Sequence changes in a nanobody against an archaeal RNA polymerase

The target was DNA-directed RNA polymerase from an Altiarchaeales archaeon, possibly a single domain of it.

Target sequence: MEFEFLEKKKGVVEVKFDEKEVAVALSKLLQDSGVDAYWYEPHPLYKDVRLHVEGDDAMADLKKAVTGLDKTWKQFSKELSAKLK

Starting nanobody, numbered sequentially along the chain: QVQLVESGGGLVQAGGSLTLSCVASGRPVSRIAIGWFRQAPGKEREFVAAIIGRREITNYADSVKGRFTISRDDAKNTVYLQMNSLKPEETAVYYCAADPYGPSFWDADTYSYWGQGTQVTVSS

Computed backbone of the complex, before any changes:
């Protein structure tokens, strides 16, 4: 997975990803926590998926959402590994 | 929850123009994606144009670029599709679609809410 910040200000963060799934998951986590966020893929052939976040501290909101997603995947991985014993 | 109502369809001569309207309720159009799709009889639903966010990020199908313009009036919570230089093959039911989280613009399956459609008929 590769990413690039298109906008990185206190009130607005926009990130370009080469994969859709992370952007979709982060947008849902952010909106479920009350943050103004959305994802979009404007062009069909360019692996160009964007996540947009607005708020008082958009970067902090994004970091919190990323941490939450990471914890969820780590817990799932632990449960799968335990089941293989 | 979002409700969408299309209007402005009708009969027009080839080379003519129409403006379609999509009135949204439930969410501000400045905070959601709105897309236009069309479906001719016996064909699959086809992407036409989309707009998202306060920055009004847009894209168009290649077949309509330069002739169609998507725009928005936030005070009326309405999205417009201006269609110029219409061709007979653009005869179709035109649908407005929305998604609160965001879509792949061209992919109808990524839009959660749909209007009932408005018929556009372009005669030769």
């Amino acid at each position: 997975m590769e990413f690039e910040f298109l906008e990185k200000k206190k009130g607005v963060v926009e990130v370009k990803f080469d994969e859709k799934e992370v952007a979709v998951a982060l947008s849902k986590l952010l909106q479920d926590s009350g943050v103004d966020a959305y994802w979009y893929e404007p062009h069909p052939l360019y692996k160009d998926v964007r996540l947009h976040v607005e708020g008082d501290d958009a970067m902090a909101d994004l970091k919190k959402a990323v941490t939450g997603l990471d914890k969820t995947w780590k817990q799932f991985s632990k449960e799968l590994s335990a089941k293989l014993k | 929850q979002v409700q969408l109502v299309e209007s402005g369809g009708g009969l027009v001569q080839a080379g003519g123009s129409l403006t379609l309207s999509c009135v949204a309720s439930g969410r501000p159009v400045s905070r959601i994606a709105i897309g236009w799709f069309r479906q001719a009889p016996g064909k699959e639903r086809e992407f036409v144009a989309a707009i998202i966010g306060r920055r009004e990020i847009t894209n168009y199908a290649d077949s309509v670029k330069g002739r169609f313009t998507i725009s928005r009036d936030d005070a009326k919570n309405t999205v417009y599709l201006q269609m110029n230089s219409l061709k007979p093959e653009e005869t179709a039911v035109y649908y407005c679609a929305a998604d609160p989280y965001g879509p792949s613009f061209w992919d109808a399956d990524t839009y959660s809410y749909w209007g009932q459609g408005t018929q556009v008929t372009v005669s030769s």

All structures and outcomes here came from computational prediction, and none was measured in an assay.

1. Once p.Ile52Trp/p.Trp106Tyr was made, the predicted interaction with the target was severely undermined. In the starting binder, Ile52 in CDR2 lay against target Tyr38 and Tyr40, while Trp106 in CDR3 covered the target stretch from Glu41 to Pro44. The variant could not be placed reliably. Tryptophan may have crowded the two tyrosines, or the smaller ring at 106 may have covered too little of the loop. The start remained the running best.

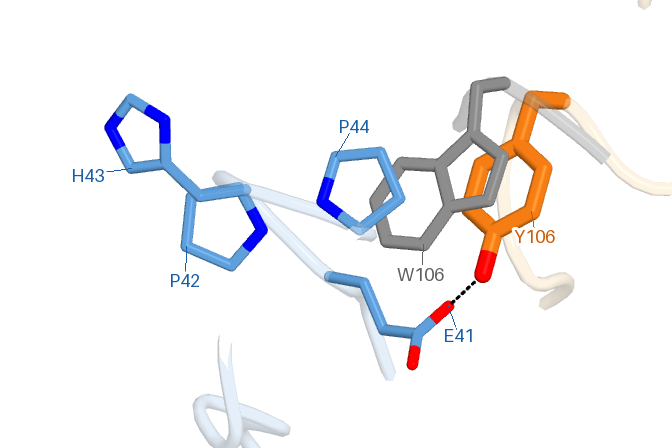
The p.Trp106Tyr swap, with the old side chain gray, the new one orange, and target Glu41, Pro42, His43 and Pro44 blue. Dashes in these pictures mark polar contacts in a single prediction; only those that persist from model to model count as bonds in the text.

2. The modelled outcome of p.Pro103Phe was a complex of about the same stability. Binder Pro103 in CDR3 had a backbone hydrogen bond with target Glu41. Phenylalanine, which has the backbone NH that proline lacks, kept it, added another with target Trp39 and leaned on target Tyr40. Among other shifts, binder Gly102 lost its bond to Trp39 and binder Ile52 lost touch with Tyr40, so gains and losses may have cancelled. The swap was not kept.

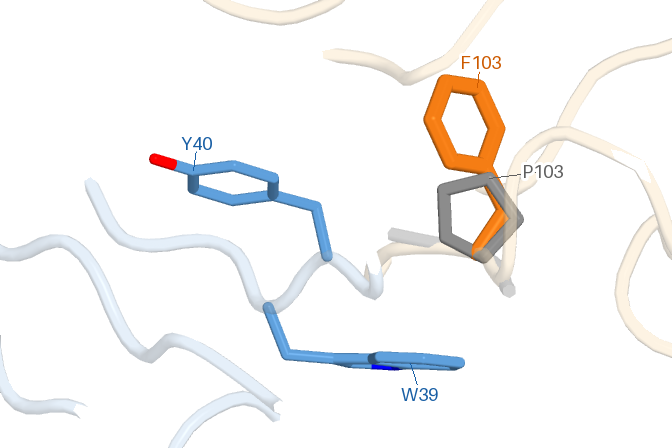
The p.Pro103Phe swap beside target Trp39 and Tyr40.

3. The binder with p.Ile52Leu/p.Gly102Lys was expected to bind far less avidly than the running best. Binder Ile52 had rested on target Tyr38 and Tyr40, and the Gly102 backbone had bonded to target Trp39, but no trustworthy arrangement emerged for their replacements. Leucine branches differently from isoleucine, and lysine needs room where glycine let the chains approach closely. Either could have spoiled the fit, and both were dropped.

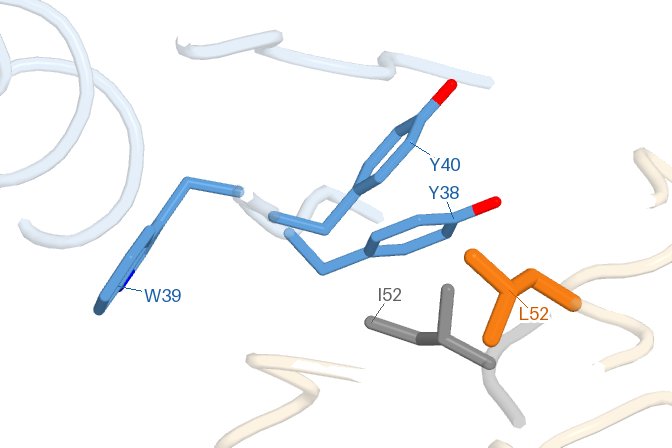
The p.Ile52Leu swap with target Tyr38, Trp39 and Tyr40.

4. Predicted binding after p.Arg54Lys was essentially unchanged. Binder Arg54 in CDR2 had formed salt bridges with target Asp36 and Glu54, whereas the shorter lysine only grazed target Tyr38 and Glu54. Losing those bridges at so little cost suggested that they contributed modestly, or that a nearby positive charge was enough. Arginine stayed.

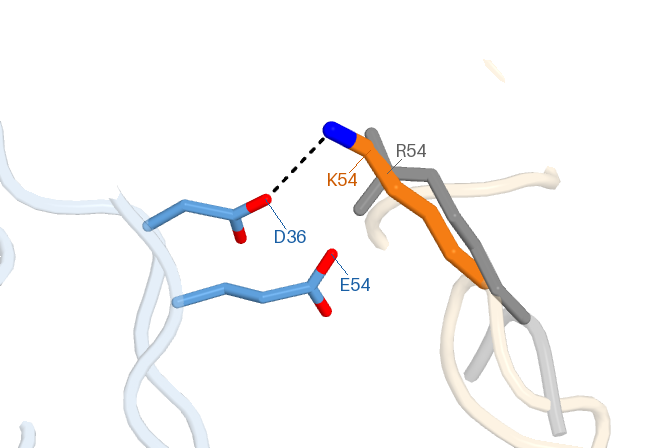
The p.Arg54Lys swap near target Asp36 and Glu54.

5. With p.Gly102Leu/p.Ser104Ala in place, the computed interaction was greatly weakened. Binder Gly102 had bonded through its backbone to target Trp39, and Ser104 had hydrogen bonded to target Lys20 and Glu41. The variant had no dependable binding geometry and was discarded. Alanine removed the hydroxyl, while leucine, like lysine earlier, put bulk at a position that may have had no space for it.

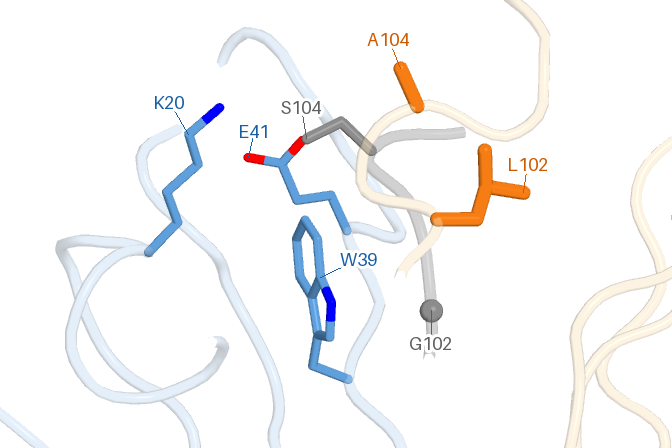
The p.Gly102Leu/p.Ser104Ala swaps with target Lys20, Trp39 and Glu41.

6. The predicted outcome of p.Ile57Val/p.Tyr101Leu was a more stable complex. In CDR2, Val57 kept isoleucine's contact with target Tyr40. In CDR3, Leu101 retained tyrosine's packing against target Lys28 and Gln31 and its backbone bond with target Trp39, and also nestled against target Ser27 and Trp39. A compact aliphatic side chain plausibly fitted better between helix and strand, although neither swap was tested alone. This variant became the running best.

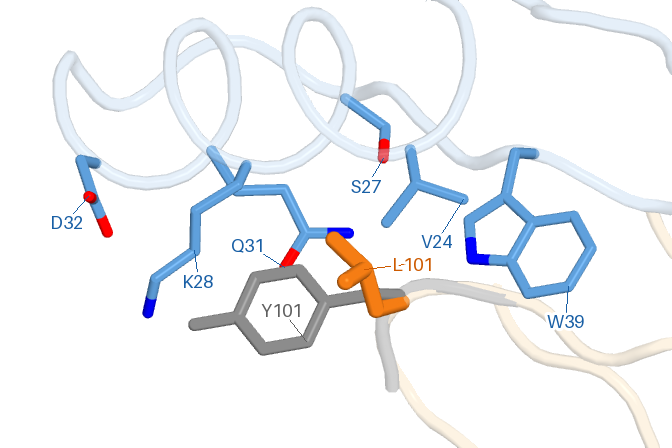
The p.Tyr101Leu swap among target Val24, Ser27, Lys28, Gln31, Asp32 and Trp39.

7. The binder carrying p.Arg27Ser/p.Arg31Gly was predicted to bind less avidly than the running best. In CDR1, Arg27 had only brushed target Gln31, but Arg31 had lain against target Asp36 and formed a salt bridge with it. Neither replacement held a lasting contact. The lost charge pair was a likely cause, though glycine could also have loosened the loop. Both arginines were retained.

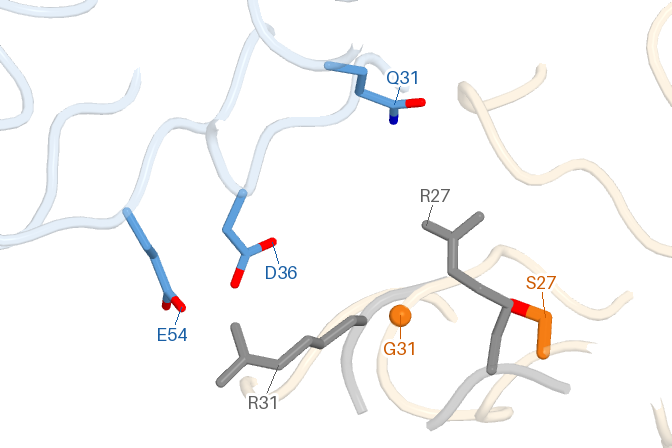
The p.Arg27Ser/p.Arg31Gly swaps near target Gln31, Asp36 and Glu54.

8. Modelled binding after p.Ser104Ala alone was reduced. In the running best, Ser104 both touched target Glu41 and hydrogen bonded to it. Alanine packed against target Trp39 and Glu41 but had no hydroxyl to offer the carboxylate. In this version of the loop, the added packing apparently did not repay the lost bond, so the swap was set aside.

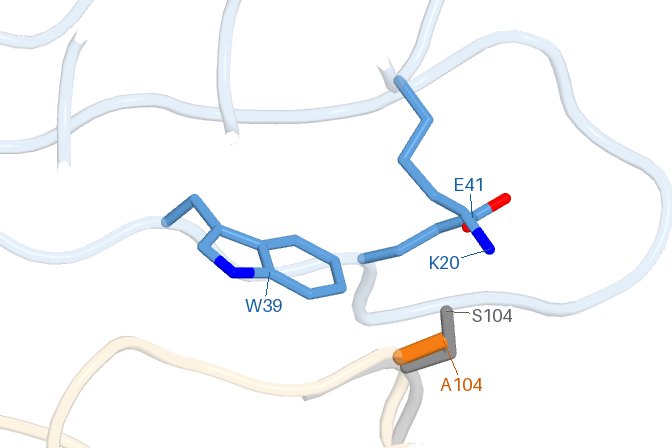
The p.Ser104Ala swap with target Lys20, Trp39 and Glu41.

9. Once p.Arg54Lys/p.Phe105Met was introduced, the predicted interaction was undermined. Binder Lys54 kept a salt bridge to target Glu54 but lost arginine's packing there. Met105, like phenylalanine, sat on target Tyr40 and Pro42 and paired with the Glu41 backbone. Binder Leu101 traded its packing on target Trp39 for a backbone bond to target Ser27. Since the lysine had been neutral in the starting design, suspicion fell on losing the flat ring at 105, which suits tyrosine and proline surfaces. Neither swap was kept.

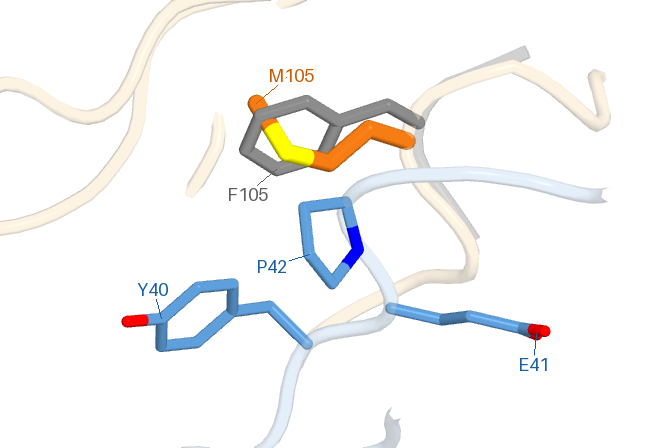
The p.Phe105Met swap against target Tyr40, Glu41 and Pro42.

10. The computed outcome of p.Leu101Phe/p.Phe105Arg was a strongly destabilized complex. Binder Leu101 had fitted between the target helix and Trp39, and Phe105 had covered target Tyr40 and Pro42. No convincing bound structure remained to inspect. Arginine would have put a charge on a largely nonpolar patch, and the rigid ring at 101 may have fitted less well than leucine. The running best stood.

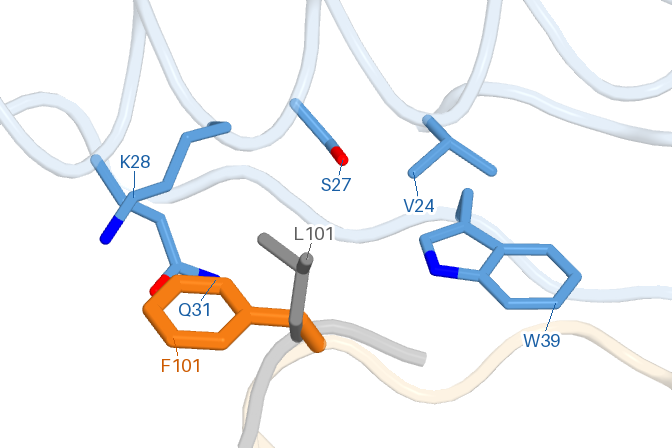
The p.Leu101Phe swap, overlaid on the earlier design's pose, with target Val24, Ser27, Lys28, Gln31 and Trp39.

11. The binder with p.Val57Leu/p.Phe105Tyr was expected to bind much less avidly than the running best. Binder Val57 and Phe105 had both pressed on target Tyr40, and the variant's placement was too uncertain to give new contacts. Both swaps were chemically conservative, which hinted at a tight fit with little tolerance for altered branching or an extra hydroxyl. The pair was rejected.

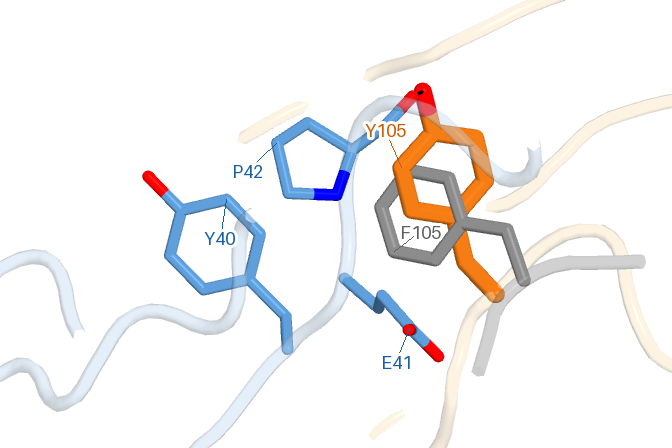
The p.Phe105Tyr swap beside target Tyr40, Glu41 and Pro42.

12. Predicted binding after p.Leu101Trp/p.Pro103Ser was reduced. Binder Trp101 still met target Lys28 and Gln31 and gained a backbone bond to Ser27, but lost leucine's packing on Ser27 and Trp39. Binder Ser103 paired with the backbones of target Trp39 and Glu41, while binder Gly102 and Phe105 lost their respective bonds to those residues. New contacts from binder Arg27 and Arg55 did not make up the difference. The large indole may have displaced the loop, and neither swap went forward.

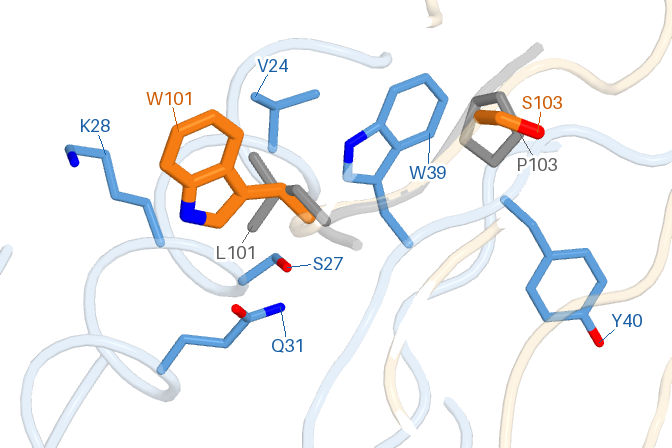
The p.Leu101Trp/p.Pro103Ser swaps with target Val24, Ser27, Lys28, Gln31, Trp39 and Tyr40.

13. After p.Pro100Gly/p.Phe105Tyr was made, the modelled interaction was sharply weakened. The binder's Pro100 backbone had bonded to target Gln31, and Phe105 had lain over target Tyr40 and Pro42. The variant found no reliable docking position and was dropped. A second large loss involving Tyr105 cast suspicion on its hydroxyl, but exchanging rigid proline for glycine could also have disordered CDR3.

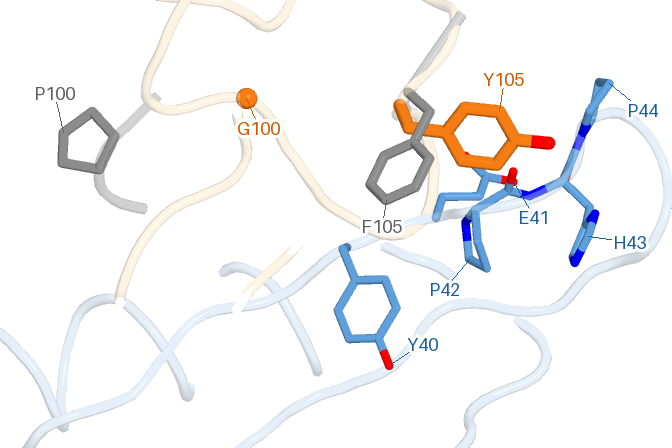
The p.Pro100Gly/p.Phe105Tyr swaps, superimposed on the earlier design's pose, with target Tyr40 through Pro44.

14. The predicted outcome of p.Gly102Asp/p.Trp106Tyr was a far less stable complex. Binder Gly102 had bonded to target Trp39, and Trp106 had spanned target Pro42, His43 and Pro44. The new contacts could not be established. Aspartate added bulk and charge at a close backbone approach, while tyrosine offered the loop less surface. Both positions had featured in earlier large losses, so neither could be singled out, and both stayed as they were.

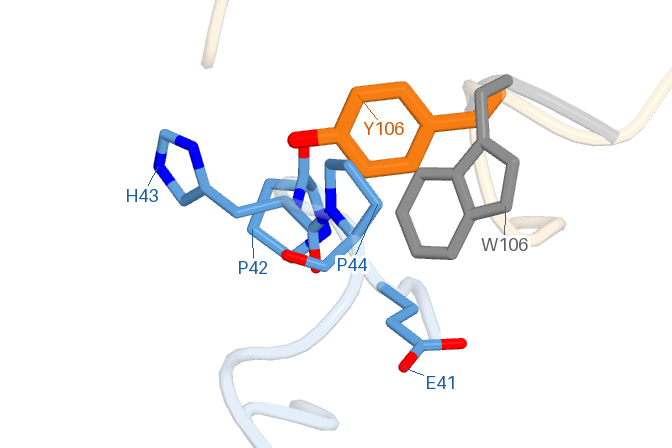
The p.Trp106Tyr swap, laid onto the earlier design's pose, with target Glu41 through Pro44.

15. The binder with p.Pro103Ala/p.Ser104Ala was expected to bind more avidly than the running best. Ala103 made backbone bonds with target Trp39 and Glu41, and Ala104 packed against both. Binder Arg55 reached target His52 and binder Thr110 reached Trp39, while Gly102 lost its bond. Binder Leu101 exchanged packing on target Ser27 and Trp39 for a backbone bond to Ser27. Because p.Ser104Ala alone had hurt this same design, Ala103 made the difference, perhaps by letting the loop settle along the target strand. Its extra backbone bond was not a full explanation, since Phe103 and Ser103 had formed it without a net gain. Both alanines entered the running best.

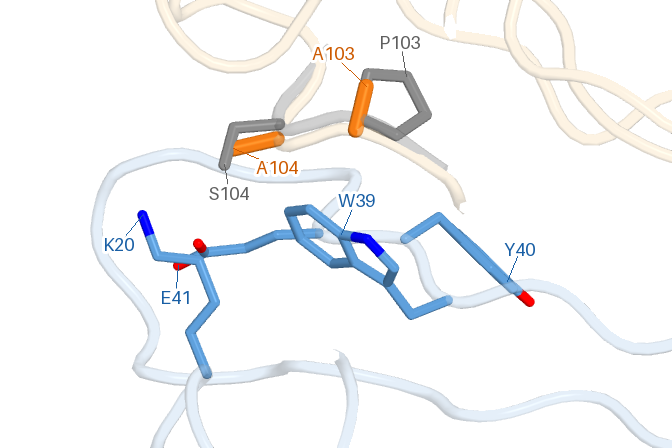
The p.Pro103Ala/p.Ser104Ala swaps with target Lys20, Trp39, Tyr40 and Glu41.

16. Computed binding after p.Ile32Leu was improved. Neither side chain at this CDR1 position made a consistent contact with the target. Elsewhere, binder Arg27 gained a hydrogen bond to target Gln31, and binder Asp107 gained a salt bridge with target Lys20. Direct contacts did not explain the result, but leucine may have adjusted how the binder's loops were supported. The swap was kept.

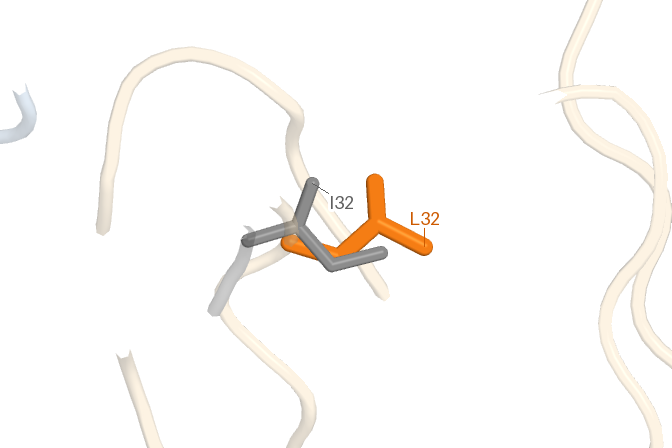
The p.Ile32Leu swap, with no target residue near enough to be drawn.

The best design overall carried p.Ile32Leu/p.Ile57Val/p.Tyr101Leu/p.Pro103Ala/p.Ser104Ala. It had a confidently modelled interface and was predicted to bind far better than the start.

Final sequence: QVQLVESGGGLVQAGGSLTLSCVASGRPVSRLAIGWFRQAPGKEREFVAAIIGRREVTNYADSVKGRFTISRDDAKNTVYLQMNSLKPEETAVYYCAADPLGAAFWDADTYSYWGQGTQVTVSS

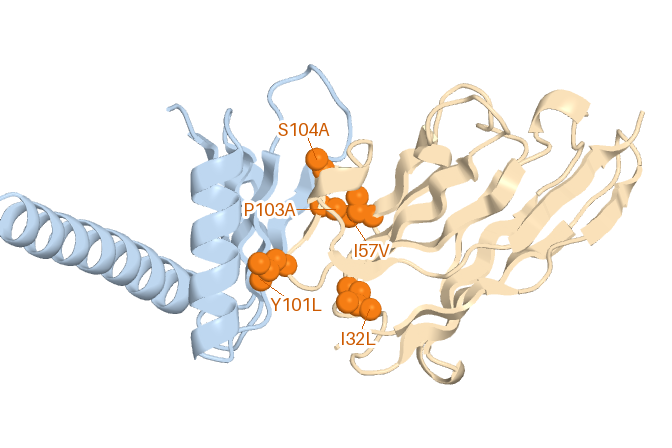
The whole final complex, with the target pale blue, the binder pale orange and the side chains that differ from the start as orange spheres.

The predictions favored a binder whose CDR3 backbone paired with the target strand from Trp39 to Glu41 through positions 101, 103 and 105. The preferred side chains were leucine at 101 against the target helix, glycine at 102, alanines together at 103 and 104, phenylalanine at 105 over target Tyr40 and Pro42, and tryptophan at 106 on the adjoining loop. In CDR2, beta-branched Ile52 and Val57 covered the target's tyrosines. Around this core, the predictions favored binder Leu32 and keeping the CDR1 arginines, while position 54 tolerated lysine in the starting design.

They disfavored Ala104 while Pro103 remained. They also went against every variant that enlarged binder Gly102, replaced Ile52, Phe105 or Trp106, or put an aromatic ring back at 101, although those warnings all came from paired swaps and so left each position's share uncertain.